Editing a nanobody against an archaeal HIT family protein

The target was a HIT family protein from Candidatus Aenigmatarchaeota archaeon: MKKCPFCNKNNMKSHEILHEDDNHLVFFSKEPVTVGHTLVIPKKHIKSMLALTDKETDKLFELVKKTARIIHKTLKPNGLDIGTNYGRIAGQSIDHLHVHVIPRYKGDFTFLQIVGKNLSPYAKVLKGDEIKLVDKLRAAFA

The starting nanobody, numbered sequentially like the target, was: DVQLVESGGGLVQPGGSLRLSCAASESISNIYFMAWYRQGPGEQRELVAVISILGTTNYADSVKGRFTISRDNAKNMVYLLMSNLRPEDTAVYYCNRPLGEPWGQGTQVTVSS

In silico complex, binder last:
Amino acid sequence: MKKCPFCNKNNMKSHEILHEDDNHLVFFSKEPVTVGHTLVIPKKHIKSMLALTDKETDKLFELVKKTARIIHKTLKPNGLDIGTNYGRIAGQSIDHLHVHVIPRYKGDFTFLQIVGKNLSPYAKVLKGDEIKLVDKLRAAFA
Amino acid sequence: DVQLVESGGGLVQPGGSLRLSCAASESISNIYFMAWYRQGPGEQRELVAVISILGTTNYADSVKGRFTISRDNAKNMVYLLMSNLRPEDTAVYYCNRPLGEPWGQGTQVTVSS
């Protein structure tokens, strides 16, 4: 494989990019746990936090914290899951470091629950909500 | 858990209108989906309308263009405005969150000439 999905900007054009700085991207997950499930990544291809310098780690997690604050203020979830996986056994499916920020709600649905419980009528609403959120979240990063 | 009380049902002629209300015992402002369901005699409960916390809606094909779901998070209320009612809309109507328990008692809607 010559190109990582997160390094190739052509593959990223279908993502809902919320924010970009010189070294990072913030965008919606394609397979969200909940609506608003956001990824924060370095642009540089690094597989895990273990390959970051301390300065790079600080900058990445400054943006993770900012992202979490924006999601919390905008969506007012009951909680947030914040974290990153390293290695296949820990659930990492893409070999480019990405930090999850996942809003959680009372009675929320995960992608797997929607498919497994035939809740497709709700999937259309979730897509509509994602579209509504793009501009709102982009503005909050400004 | 959220207790739900449905009201506003009744007997109405075809072509008539009704507004159903659902009062929740707790805040619904952080409950992502609220929905209306209905169950006719001998039938399974079916989804009629759904509304997200952001106000996005979806409807069963049988009621599109005739029914409107709304939610008032400040009052802990969910509504179903039903217009141009038909005999096949006769059912007990329930509100809930998806996969939610318990169910309320529902409110009967009867459309008959």

Every structure and binding outcome here was computed rather than measured.

The first variant put tryptophan in place of Glu26, tyrosine in place of Ala35 and asparagine in place of Thr56. Glu26 had formed a salt bridge with the target's Lys106, Ala35 had grazed its Tyr122, and Thr56 had hydrogen-bonded to its Asp129 and Lys132. The prediction was that binding went down. No reliable complex emerged, and lost polar contacts or added bulk could have been responsible.

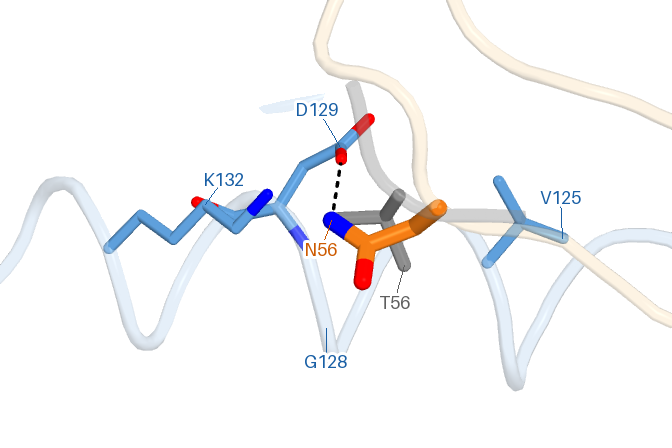
Asparagine in place of Thr56, with the old side chain gray, the new one orange and the target's Val125, Gly128, Asp129 and Lys132 blue. In every panel, a dashed line is a polar contact in that particular model; the text goes by what most predictions agree on, which may be fewer bonds.

Next came leucine in place of Phe33, aspartate in place of Asn58 and asparagine in place of Leu99. On the target, Phe33 had touched Phe109, Tyr122, Val125 and Leu126, Asn58 had hydrogen-bonded to Pro121's backbone, and Leu99 had met Phe109 and Lys117. The binder's predicted hold was essentially unchanged. Leu33 kept only Tyr122, Asp58 met Lys124 and Asn99 hydrogen-bonded to Gln113, so gains may have offset losses.

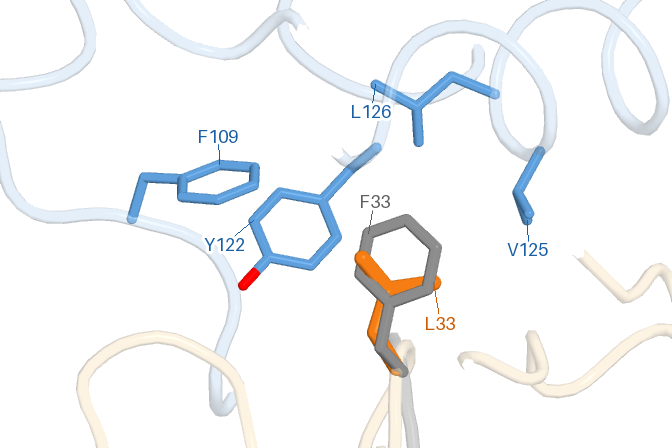
Leucine in place of Phe33, beside the target's Phe109, Tyr122, Val125 and Leu126.

Tyrosine then went in place of Val50, a CDR2 residue resting against the target's Tyr122. I'd call this a loser for predicted binding. The variant could not be placed with confidence, perhaps because the ring had too little room.

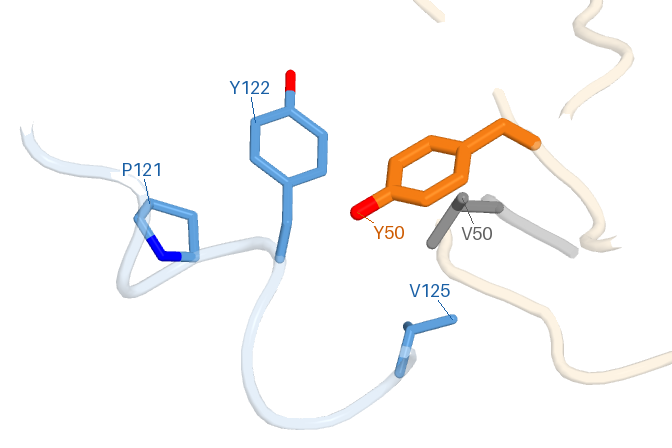
Tyrosine in place of Val50, near the target's Pro121, Tyr122 and Val125.

In CDR1, leucine went in place of Tyr32, which had touched the target's Val35, Tyr105 and Leu126 and hydrogen-bonded to Asp129. Predicted binding went up, and this became the template. Leu32 nestled against the target's Thr34, Val35, Tyr105 and Asp108, and its backbone hydrogen-bonded to that of Lys106. The smaller side chain probably let CDR1 settle against these loops, though the binder's Tyr37 and Leu47 lost touch with the target's Tyr122.

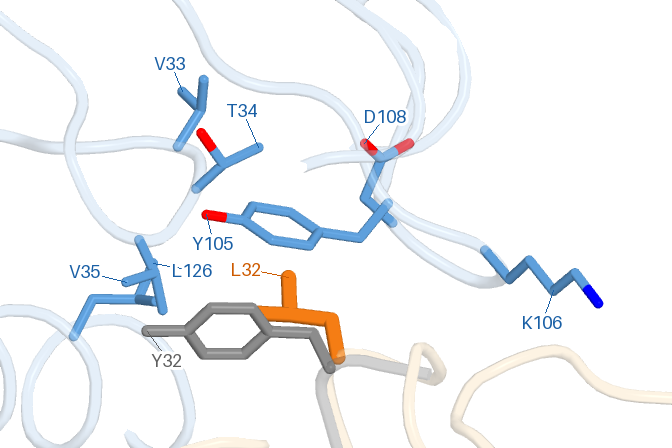
Leucine in place of Tyr32, among the target's Thr34, Val35, Tyr105, Lys106 and Asp108.

Asparagine in place of Leu99 was then tried alone. This CDR3 leucine had lain against the target's Phe109, Gln113 and Lys117. The modelled grip stayed about the same. Asn99 merely brushed Gln113 and Lys117, suggesting that the leucine's contacts had contributed little.

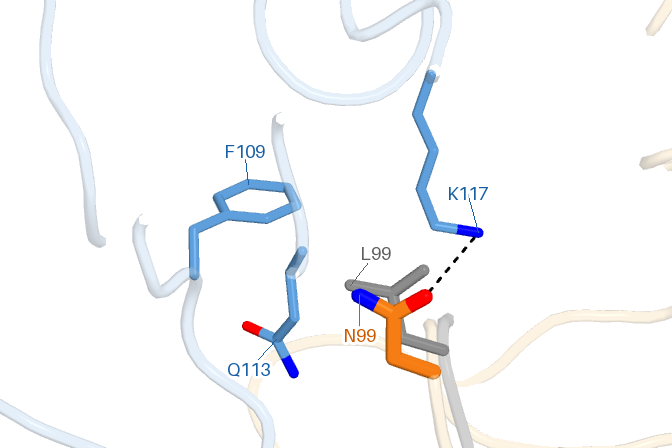
Asparagine in place of Leu99, near the target's Phe109, Gln113 and Lys117.

The next variant had tyrosine in place of Ile31, alanine in place of Ser52 and aspartate in place of Gly55. These had, respectively, touched the target's Lys106, hydrogen-bonded to its Asp129 and skimmed its Lys132. I'd call the trio a predicted winner, and it became the template. Tyr31 stayed on Lys106, Ala52 met Val125, and Asp55 made only faint contact. The binder's Ile53 gained a backbone hydrogen bond to Asp129, perhaps replacing the serine's, but no single edit could be credited.

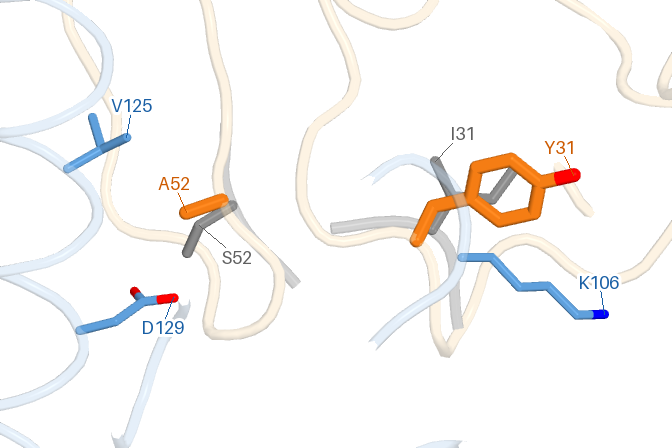
Alanine in place of Ser52 and tyrosine in place of Ile31, with the target's Lys106, Val125 and Asp129.

Then came glutamine in place of Leu32, isoleucine in place of Leu54 and tyrosine in place of Leu99. On the target, Leu32 had sat among the loops and Leu126, Leu54 against Asp129 and Leu133, and Leu99 against Phe109. Computed binding fell. Gln32 kept most neighbors but traded packing against Val35 for a hydrogen bond to its backbone, Ile54 kept the leucine's contacts, and Tyr99 left Phe109. Burying a polar amide may have been costly, though the edits were not separated.

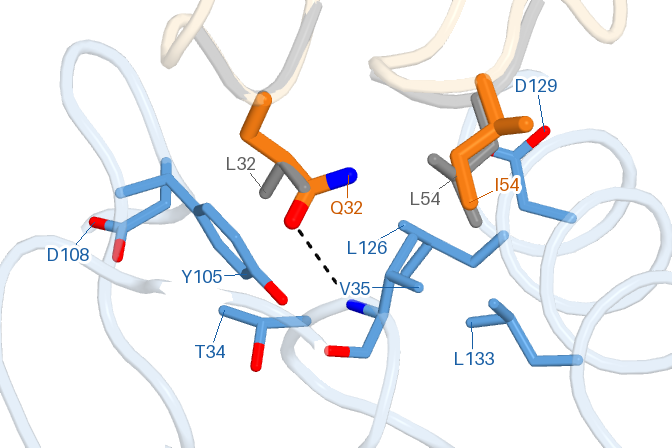
Glutamine in place of Leu32 and isoleucine in place of Leu54, with the target's Val35, Tyr105, Leu126, Asp129 and Leu133.

Alanine was tried in place of Val50, still beside the target's Tyr122. The predicted hold loosened. Ala50 also reached Tyr122, but the binder's Asn30 lost its hydrogen bond to the target's Lys76 backbone, and Leu47 left the target's Pro121. With both larger and smaller residues faring worse, valine seemed to fit the available space.

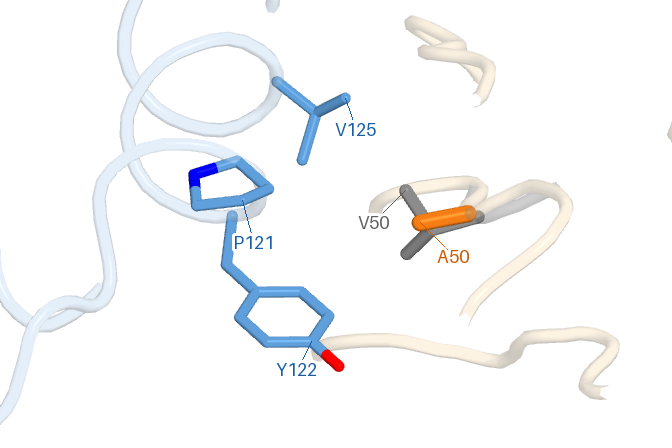
Alanine in place of Val50, near the target's Pro121, Tyr122 and Val125.

Asparagine in place of Leu99 returned, on a template where the leucine touched just the target's Phe109. I'd call it neutral for predicted binding. Asn99 reached Phe109 too, so this contact apparently did not need a hydrophobic side chain.

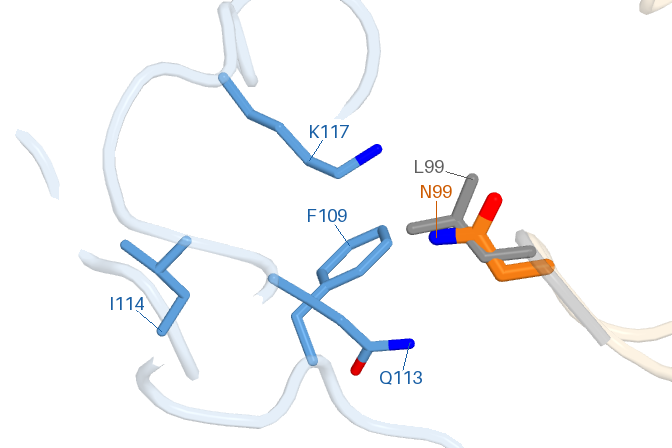
Asparagine in place of Leu99, with the target's Phe109, Gln113, Ile114 and Lys117.

Another variant put glutamate in place of Ala52, aspartate in place of Asn58 and glutamate in place of Pro98. Ala52 had touched the target's Val125, Asn58 had lightly met the same helix, and Pro98 had leaned on the target's Phe109 and Tyr122. Predicted binding dropped sharply, with no trustworthy complex. Both glutamates plausibly brought charge onto hydrophobic surface, and Glu52 might also have repelled the target's Asp129. Asp58 had appeared earlier in a neutral variant, making it a weaker suspect.

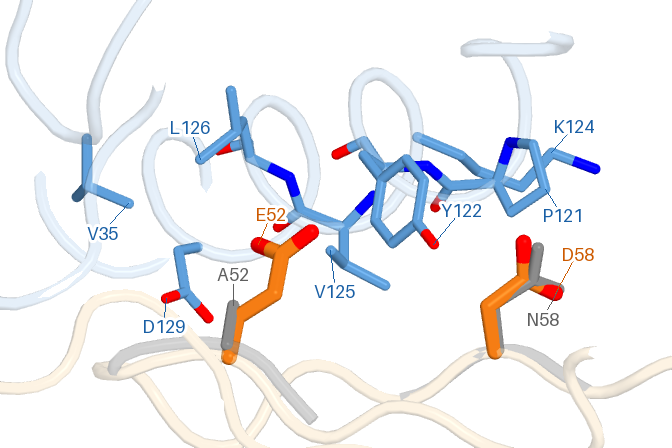
Glutamate in place of Ala52 and aspartate in place of Asn58, overlaid on the template's pose near the target's Pro121, Lys124, Val125 and Asp129.

Tryptophan went in place of Ile53, a CDR2 residue touching the target's Val35 and Tyr105. The computed hold weakened. Trp53 kept both and added Leu75, but the binder's Asn30 lost hydrogen bonds to the target's Lys76, Asn78 and Lys106. The large ring may have nudged CDR1 out of position.

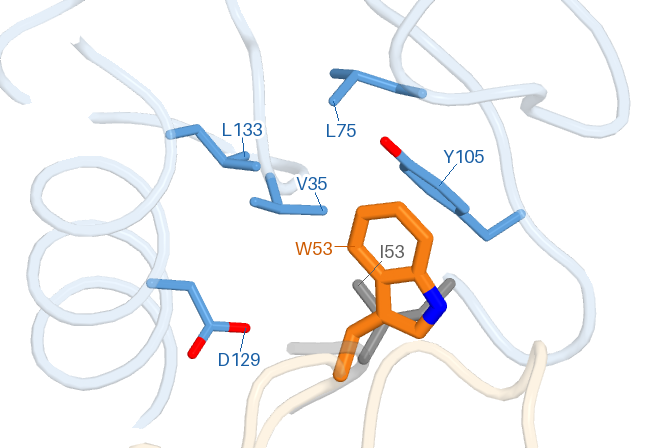
Tryptophan in place of Ile53, near the target's Val35, Leu75 and Tyr105.

Arginine was put in place of Tyr31, which had lain along the target's Lys106. I'd call this a loss for expected binding. Arg31 still touched the lysine, but neighboring Asn30 lost its hydrogen bond to the target's Asn78. Setting one positive charge beside another was a likely cause.

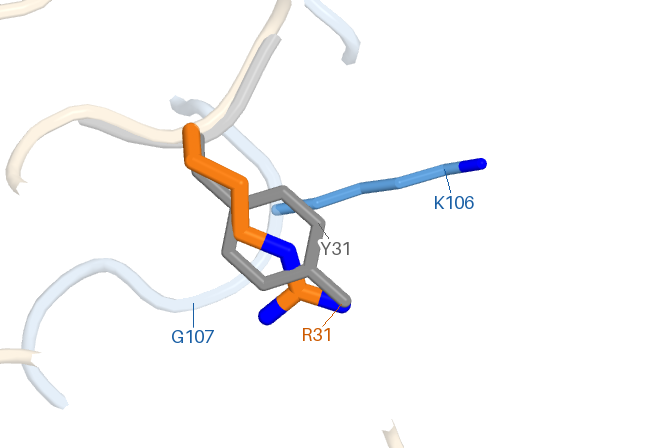
Arginine in place of Tyr31, beside the target's Lys106 and Gly107.

Phenylalanine then went in place of Leu99, next to the target's Phe109. Predicted binding was flat. The ring also reached the target's Lys117 and Leu119, yet these contacts brought no clear benefit, again suggesting a tolerant position.

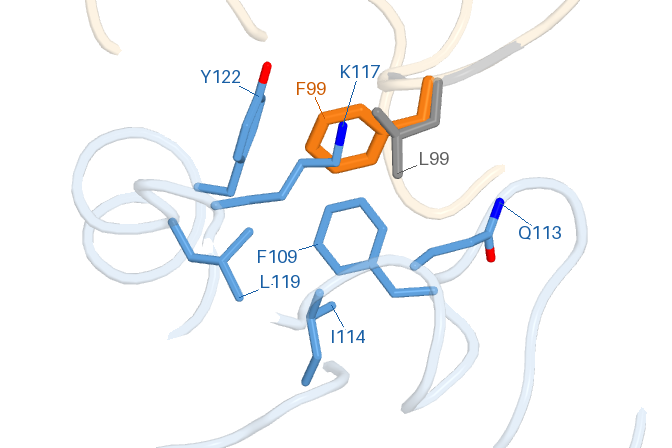
Phenylalanine in place of Leu99, near the target's Phe109, Lys117 and Leu119.

In CDR2, phenylalanine went in place of Leu54, which had touched the target's Asp129 and Leu133 and made backbone hydrogen bonds to Asp129 and Lys132. The modelled hold tightened, giving a new template. Phe54 kept all of that and reached the target's Val35 and Leu75, probably filling a hydrophobic patch more fully than leucine had.

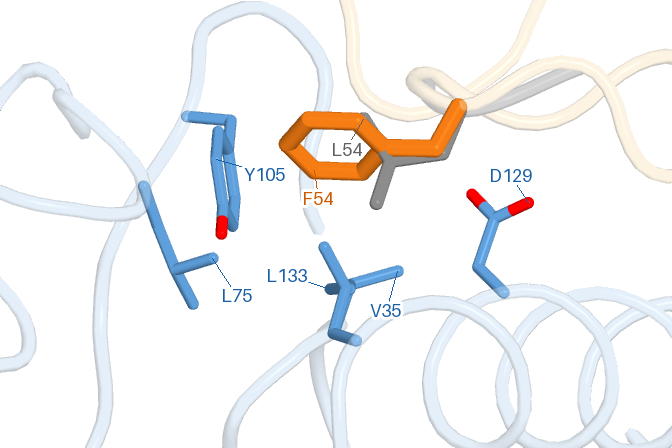
Phenylalanine in place of Leu54, among the target's Val35, Leu75, Asp129 and Leu133.

The next variant restored starting residues, with isoleucine in place of Tyr31, tyrosine in place of Leu32 and leucine in place of Phe54. These had covered the target's Lys106, the loops around its Val35 and Tyr105, and the patch by its Leu133. I'd call this a heavy loser for predicted binding, and no dependable complex formed. That fit the earlier gains from Leu32 and Phe54 individually, though Ile31's share was unclear.

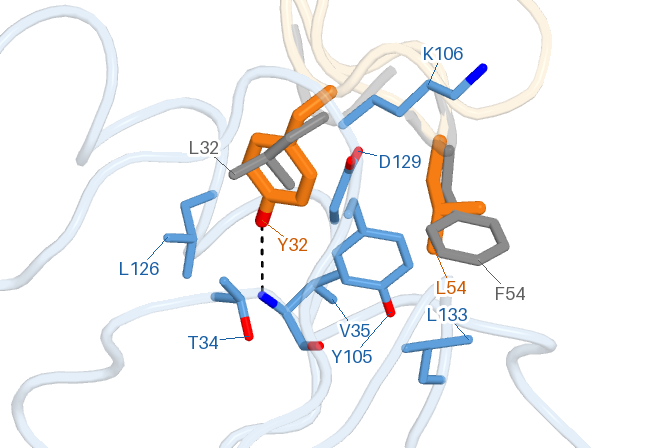
Tyrosine in place of Leu32 and leucine in place of Phe54, with the target's Val35, Tyr105, Leu126, Asp129 and Leu133.

Leucine in place of Phe33 was then tried alone. The CDR1 ring had touched the target's Phe109, Tyr122, Val125 and Leu126. Predicted binding rose, and the edit was kept. Leu33 retained all but Val125, so the contacts did not explain the gain. Its earlier, neutral appearance had involved other edits and another template, either of which could have masked a benefit.

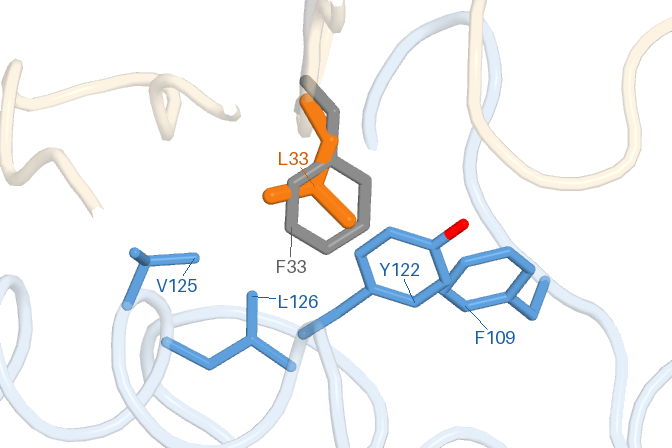
Leucine in place of Phe33, against the target's Phe109, Tyr122, Val125 and Leu126.

That variant was the best overall, carrying Tyr31, Leu32, Leu33, Ala52, Phe54 and Asp55. Its predicted binding was far better than the start's, with moderate confidence in the interface. Its sequence was: DVQLVESGGGLVQPGGSLRLSCAASESISNYLLMAWYRQGPGEQRELVAVIAIFDTTNYADSVKGRFTISRDNAKNMVYLLMSNLRPEDTAVYYCNRPLGEPWGQGTQVTVSS

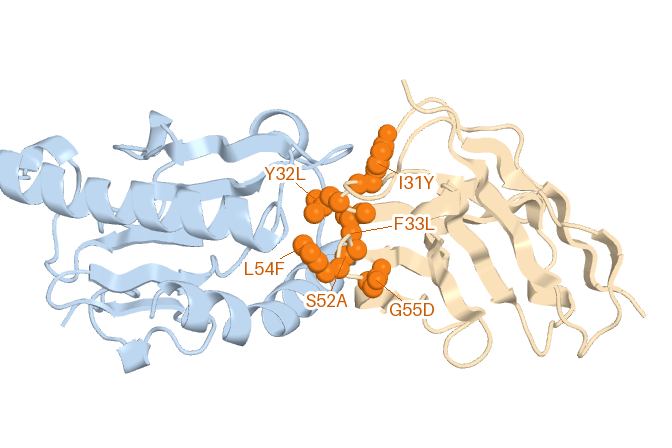
The final complex, with the target pale blue, the binder pale orange and side chains that differ from the start as orange spheres.

The predictions favored hydrophobic side chains of the right size. On the binder, that meant leucine at 32 against the target's Val35 and Tyr105, leucine at 33 against its Phe109, Tyr122 and Leu126, valine at 50 on its Tyr122, isoleucine at 53, and phenylalanine at 54 reaching its Leu75 and Leu133. Tyr31, Ala52 and Asp55 were supported as a group. Around this core, the binder's Asn30 hydrogen-bonded to the target's Lys76, Asn78 and Lys106, while Thr56 and the CDR2 backbone held the target's Asp129 and Lys132. Position 99 accepted leucine, asparagine or phenylalanine.

The predictions disfavored large rings at binder positions 32, 50 and 53, alanine at 50, and arginine facing the target's Lys106. Less certainly, since these came only in combinations, they also argued against glutamine at 32 and glutamate at 52 or 98.